Mutating a nanobody against a pentatricopeptide repeat-containing protein

The target was a pentatricopeptide repeat-containing protein from Pentapetalae.

Target sequence: MLTFGKKKLIGGVEKLFSDLIKEGLQPDTRAYTELIGAYLKVDRIDKAMETYELMKASGCIPDELTLTIMIRNLESAGRDELSAIIKNDCAQYLDYPNKFLNEVARKYVSS

Starting nanobody, numbered sequentially rather than by an antibody scheme: EVQLVESGGGVVQPGGSLRLSCVASRIDYIIDQAAWYRQTPGNQRDWLATITRKGRAFYADSVKGRFTVSRDNAKNTVYLQMNSLRPEDTALYYCRDFNHDYWGQGTLVTVSS

The predicted pose of the binder on its target:
Amino acid sequence: MLTFGKKKLIGGVEKLFSDLIKEGLQPDTRAYTELIGAYLKVDRIDKAMETYELMKASGCIPDELTLTIMIRNLESAGRDELSAIIKNDCAQYLDYPNKFLNEVARKYVSS
Amino acid sequence: EVQLVESGGGVVQPGGSLRLSCVASRIDYIIDQAAWYRQTPGNQRDWLATITRKGRAFYADSVKGRFTVSRDNAKNTVYLQMNSLRPEDTALYYCRDFNHDYWGQGTLVTVSS
């Protein structure tokens, strides 16, 4: 769907996000997750982590989609130390964190 | 347009308590995931606490153990119970529903002797 021009689109997503904040709008979980995903697709792990921390600091609660893309992309990039941070957060944010983590690990192994 | 309206602010002594309330401006609007923030002059709004529709609560480290966010879905109201108040808690307090991005007027809390 939006795979063409990923690097070109990252600048557009950043500006759209910045404009929302400047207008006093509160980005929701989907908006943060899209920005995080865009950074991960262009291997900007530092920006993905920064955006994740901004999401939490703004009071926006990560959901299963956010946590899944973070864990899988960080582990795929060999950043298990960062993935562990995300896994520790699952207990804070999810009703059934162990079930979720088992499901994420199973899909990672089978793929 | 729906606005969330804050109330319950006032002047209290250090160590005191206040309970803030957050209601919707329209009776037909059900508050979803909501959060409390505060702001002092010249500073950004700081996040304090978030409560989901099901009542699960999350807190900033700065208020964990002193503040409690809760909701009464029968009254469509979100609360912030603030205990052990300190002078640095003096601020304008806001609530927001994550489905609405506009800030209300807030409710002023002043903690002073």

Every structure and every effect on binding described here was computed, not measured.

The first trial, R96→G in the binder's CDR3 loop, gave a poorer predicted binder than the start. The arginine had rested against target Q26, and the variant could not be placed reliably on the target. Glycine has no side chain and loosens the backbone, so it may have cost both that contact and some of the loop's shape.

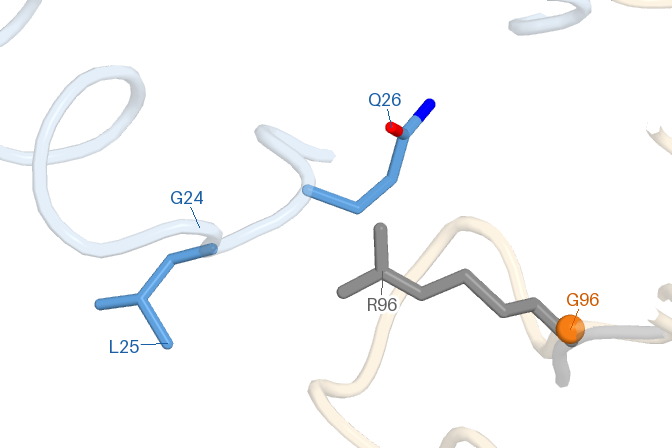
R96→G is laid onto the earlier pose near target G24, L25 and Q26, with the old side chain gray, the new residue orange and the target blue. Throughout, dashed lines are the polar contacts of just the one model drawn; the text goes by what most predictions agree on, which may be fewer bonds.

T50→A + F58→D, in CDR2, also made a poorer predicted binder. Binder T50 had hydrogen-bonded to the backbone of target G59 and touched I61, while binder F58 lay against target I61 and Y93. The new pose was uncertain. Alanine lacks the hydroxyl, and aspartate brings a charge to a largely nonpolar patch, so either could have been responsible.

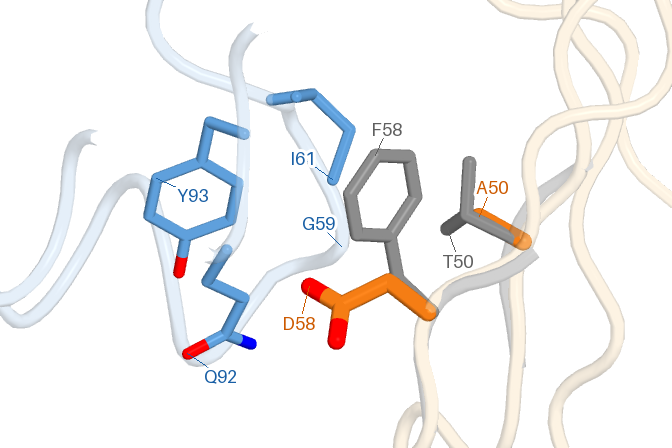
T50→A + F58→D is overlaid on the earlier pose beside target G59, I61, Q92 and Y93.

With R96→Y, the nanobody was a poorer predicted binder, and the start remained the working design. No dependable model showed whether tyrosine could take over the contact with target Q26. Since a large ring had fared badly as well as glycine, bulk alone seemed not to be what this position needed.

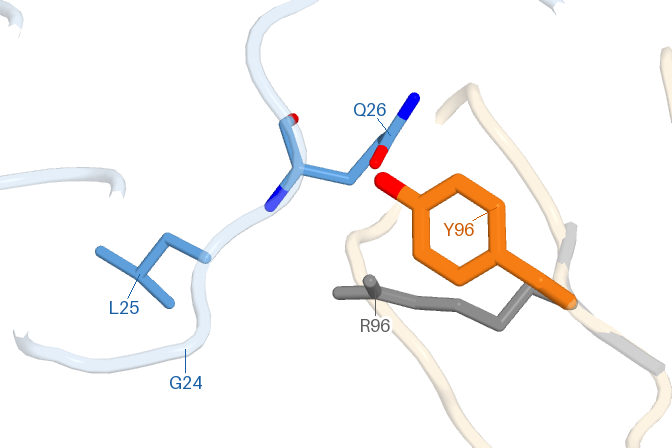
R96→Y is superimposed on the earlier pose near target G24, L25 and Q26.

F98→S + D101→N produced a better predicted binder, which became the working design. Binder F98 had lain against target G59 and C60, whereas S98 used its backbone to hydrogen-bond with target T29. Binder residue 101 shifted from target L25 to D28, where a neutral amide would avoid the repulsion between acidic side chains.

Elsewhere, binder Q33 and R96 gained hydrogen bonds to the backbone of target I61 and P27, respectively, and binder K54 met target D95. Binder R56 lost its bond to the target's L94 backbone, and binder R96 its packing against target Q26. The interface appeared to have resettled, and neither mutation could be credited alone.

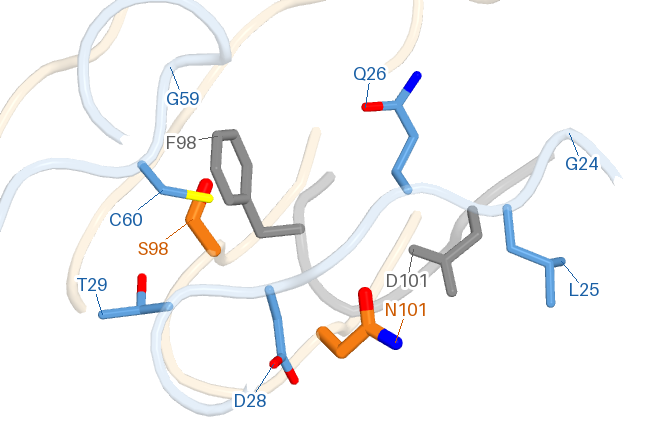
F98→S + D101→N is shown with target L25, D28, T29, G59 and C60.

R56→P + F58→Y was a poorer predicted binder than this new working design. Binder R56 had hydrogen-bonded to the backbone of target A91 and Q92 at the end of a helix, and binder F58 had touched target I61, Q92 and Y93. The variant's placement was unresolved. Proline cannot donate such bonds and restricts the loop, though tyrosine's added hydroxyl might also have interfered.

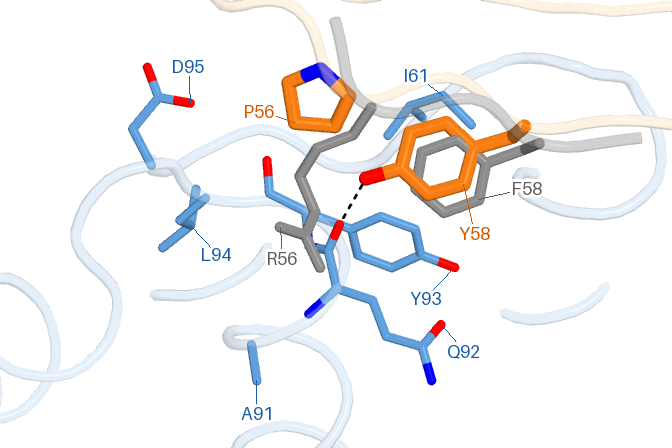
R56→P + F58→Y appears beside target I61 and the stretch from A91 to D95.

Q33→Y, in CDR1, yielded a far poorer predicted binder. The glutamine had both leaned on target I61 and hydrogen-bonded to its backbone. No trustworthy pose emerged for tyrosine, but its rigid ring probably could not put a polar group where the slender amide had reached.

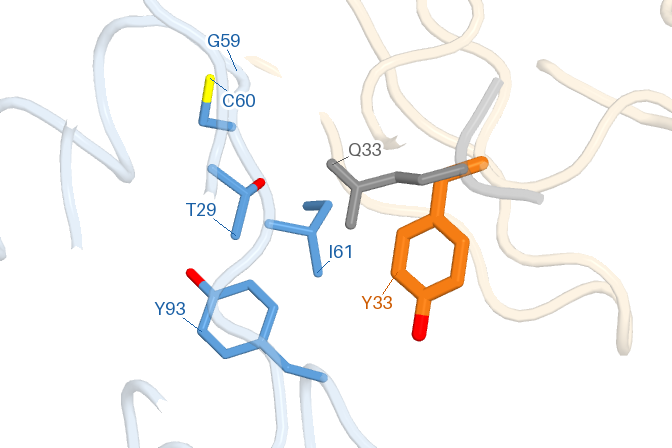
Q33→Y is shown among target T29, G59, C60, I61 and Y93.

K54→N + F58→M made a comparable predicted binder and was not carried forward. Binder N54 kept the contact with target D95 and added a hydrogen bond to it. Binder M58 still covered target I61 and Y93, exchanging Q92 for G59. Binder T52, R56 and R96 also gained packing against target I61, Y93 and Q26, respectively, yet the added contacts brought no clear benefit. In this pairing at least, a flexible nonpolar side chain could stand in for the ring.

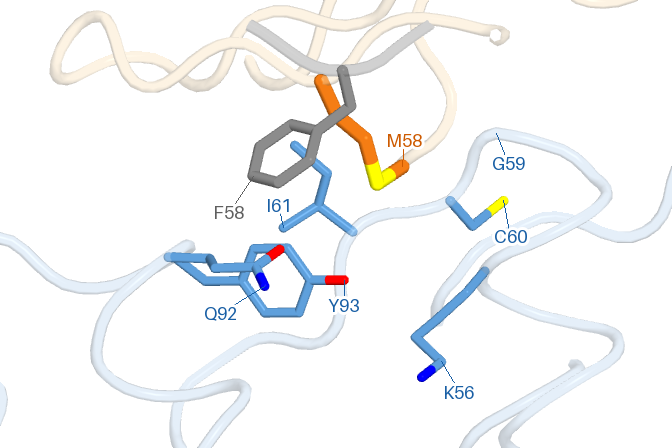
F58→M is shown with target G59, I61, Q92 and Y93.

The N101→L variant was a poorer predicted binder. Asparagine had sat against target D28, and the leucine's contacts could not be established. A purely hydrocarbon side chain was plausibly a less suitable neighbour for a carboxylate, which favors water or polar partners.

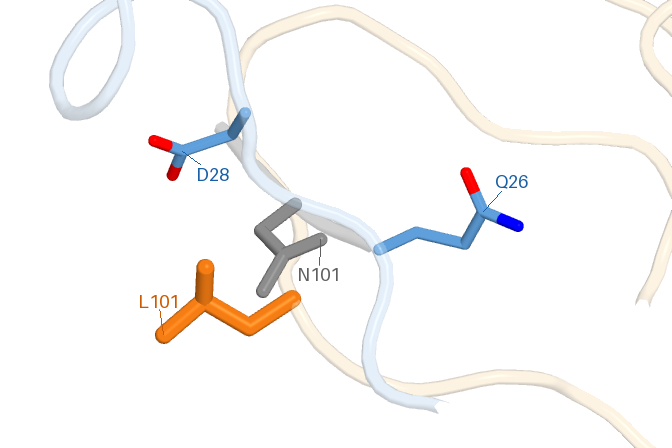
N101→L is laid onto the earlier pose next to target Q26 and D28.

T50→W + F58→G resulted in a poorer predicted binder. Both original residues had touched target I61, and the threonine had also bonded to the backbone of target G59. Without a reliable pose, the cause could only be inferred: tryptophan may have crowded a close approach, while glycine removed the ring that had covered target I61, Q92 and Y93.

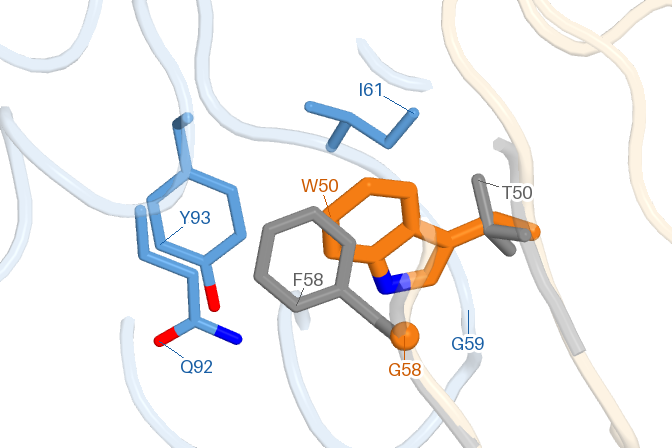
T50→W + F58→G appears with target G59, I61, Q92 and Y93.

Q33→Y + T50→L gave a much poorer predicted binder. The glutamine and threonine had hydrogen-bonded to the backbone of the same target loop, at I61 and G59, and the variant found no convincing pose. Leucine's side chain cannot make such a bond, but Q33→Y had caused a large loss by itself, so leucine's share was unknown.

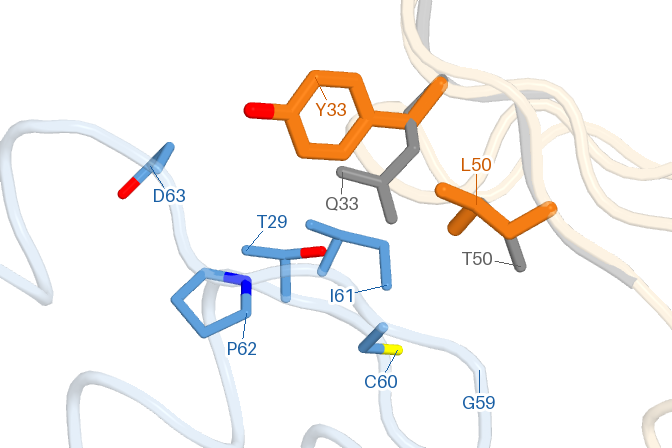
Q33→Y + T50→L is overlaid on the earlier pose along target G59 to D63.

Q33→F + R96→Y was likewise a far poorer predicted binder. In the working design, binder Q33 bonded to the backbone of target I61, while binder R96 bonded to that of target Q26 and P27 and lay against D28. The new arrangement was uncertain, but rings seemed ill suited to replace flexible side chains that reached the target's main chain.

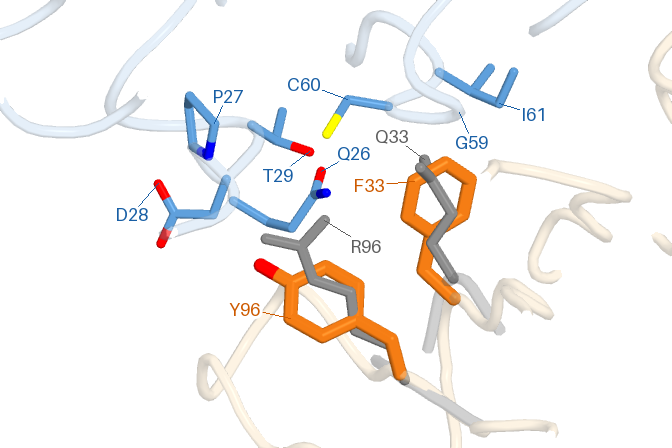
Q33→F + R96→Y is superimposed on the earlier pose near target Q26, P27, D28 and I61.

T52→Q + R56→Y led to a far poorer predicted binder. Binder T52 had only grazed target I61, whereas binder R56 had bonded to the backbone of target A91 and Q92. The exposed carbonyls at a helix's C-terminal end generally suit a positive side chain, so losing arginine was a plausible cause. With no secure pose, crowding by the longer glutamine could not be excluded.

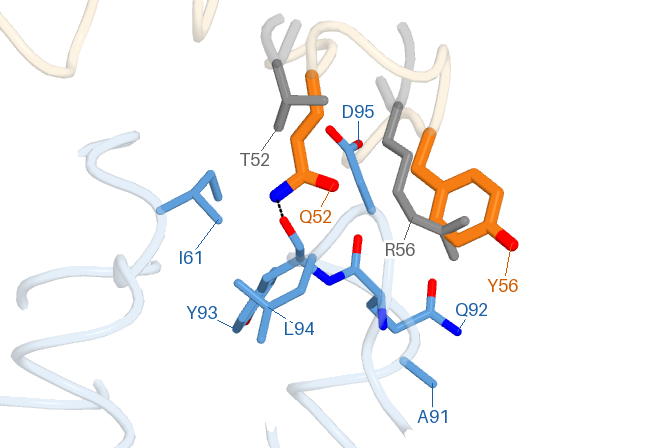
T52→Q + R56→Y is shown beside target I61 and A91 to D95.

With Q33→V + F58→L, the design became a much poorer predicted binder. Both positions had contacted target I61, and the replacements could not be located with confidence. Valine could not reproduce glutamine's side-chain hydrogen bond. Leucine kept binder position 58 nonpolar, although its branched shape may have fitted less well than phenylalanine or methionine.

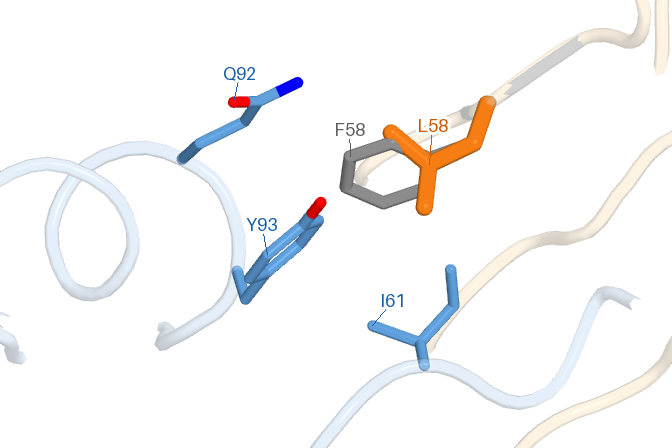
F58→L is laid onto the earlier pose by target I61, Q92 and Y93.

Q33→I + K54→R also made a far poorer predicted binder. Its pose was undetermined, but arginine preserved the positive charge that lysine had held near target D95, while isoleucine removed the amide that bonded to target I61. Given the other results at binder position 33, that loss was the likelier cause, though this trial did not isolate it.

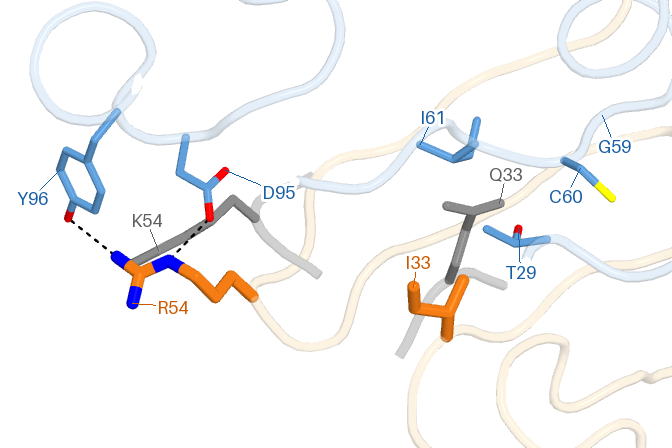
Q33→I + K54→R appears with target C60, I61, D95 and Y96.

N99→K, in CDR3, produced a poorer predicted binder. The asparagine had hydrogen-bonded to target T29, and lysine instead formed a salt bridge with target D63. A new charge pair need not be a gain: this one may not have repaid the lost bond and the cost of ordering a long side chain.

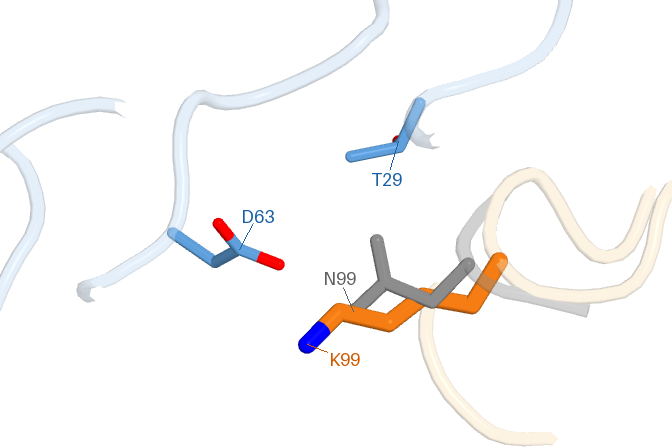
N99→K is shown with target T29 and D63.

The R56→F + S98→L variant was a far poorer predicted binder. Binder R56 had bonded to the backbone of target A91 and Q92, and the backbone of binder S98 to target T29. No credible pose was found. Phenylalanine, like the tyrosine tried earlier, offered the helix end no positive charge, and leucine may have disturbed the close approach of CDR3.

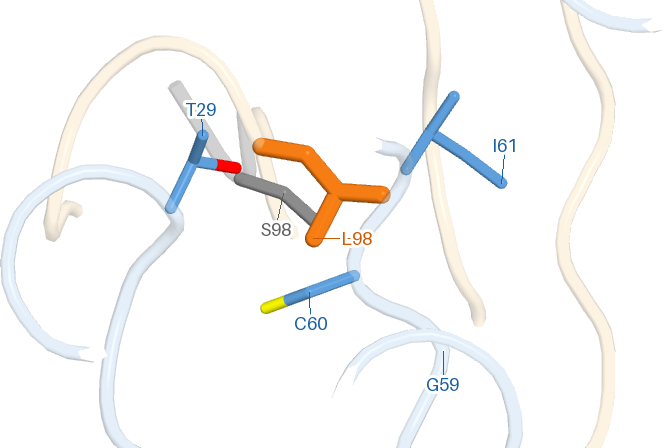
S98→L is shown near target T29, G59, C60 and I61.

R96→L gave a poorer predicted binder. Its contacts were unresolved, but leucine could supply neither arginine's hydrogen bonds to the backbone of target Q26 and P27 nor its positive charge beside D28. Together with the glycine and tyrosine results, this suggested that arginine's reach and polar tip mattered.

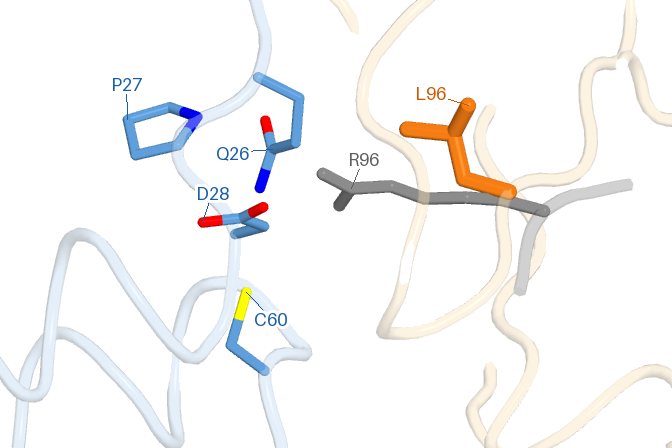
R96→L appears among target Q26, P27, D28 and C60.

R56→K + S98→N was a far better predicted binder and became the working design. Lysine kept the positive charge and the bonds to the backbone of target A91 and Q92, though it no longer packed against Q92. Binder N98 retained the main-chain pairing with target T29, added a hydrogen bond to the backbone of target G59 and touched C60. Binder R96 also regained its packing against target Q26. Asparagine thus linked the sites that phenylalanine and serine had reached separately, a plausible source of the gain, although neither mutation was tested alone.

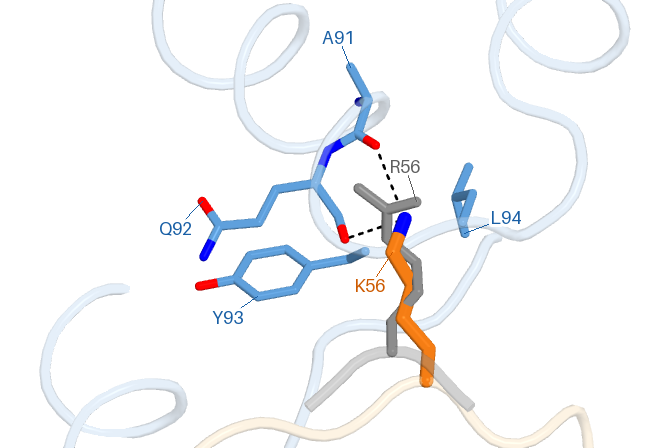
R56→K is shown beside target A91, Q92, Y93 and L94.

K54→S, in CDR2, made a better predicted binder still and was kept. Lysine had rested against target D95 and hydrogen-bonded to target Y96, whereas serine bonded directly to D95. A short side chain may have made its bond with less loss of freedom. Asparagine had also bonded to D95 without a net gain, but alongside F58→M and in an earlier design, so the bond alone might not explain the improvement.

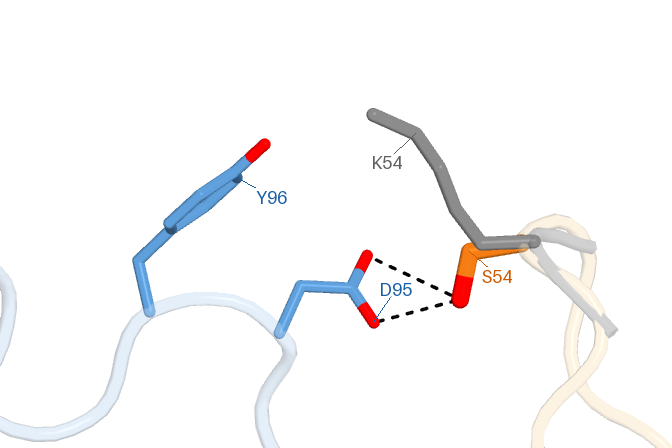
K54→S is shown with target D95 and Y96.

The best design overall carried K54→S + R56→K + F98→N + D101→N. It was a far better predicted binder than the start, with a confidently modelled interface.

Final sequence: EVQLVESGGGVVQPGGSLRLSCVASRIDYIIDQAAWYRQTPGNQRDWLATITRSGKAFYADSVKGRFTVSRDNAKNTVYLQMNSLRPEDTALYYCRDNNHNYWGQGTLVTVSS

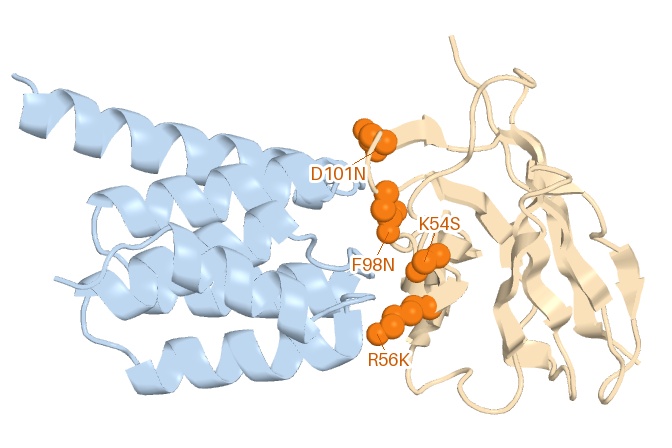
The whole final complex is shown with the target pale blue, the binder pale orange and the side chains that differ from the start as orange spheres.

The predictions favored a binder whose polar side chains reached the target's exposed backbone. Binder Q33, T50 and N98 held the target loop from G59 to I61, binder R96 held target Q26 and P27, and binder K56 met the helix end, bonding in the final model to target Q92 and L94. Small, neutral polar residues suited the neighbouring sites, with binder S54 at target D95, binder N98 and N99 at target T29, and binder N101 at target D28. Binder position 58 suited phenylalanine, or possibly methionine, over target I61 and Y93. In the binder's framework, Y37 and W47 met the target around S58, and R45 and W103 met target Q26, but these were never varied.

The predictions argued most strongly against aromatic or branched nonpolar residues at binder position 33. They also disfavored replacing binder R96, or putting lysine at 99 or leucine at 101. On the evidence of paired mutations only, they favored keeping threonine at 50 and a positive charge at 56, and avoiding aspartate or glycine at 58.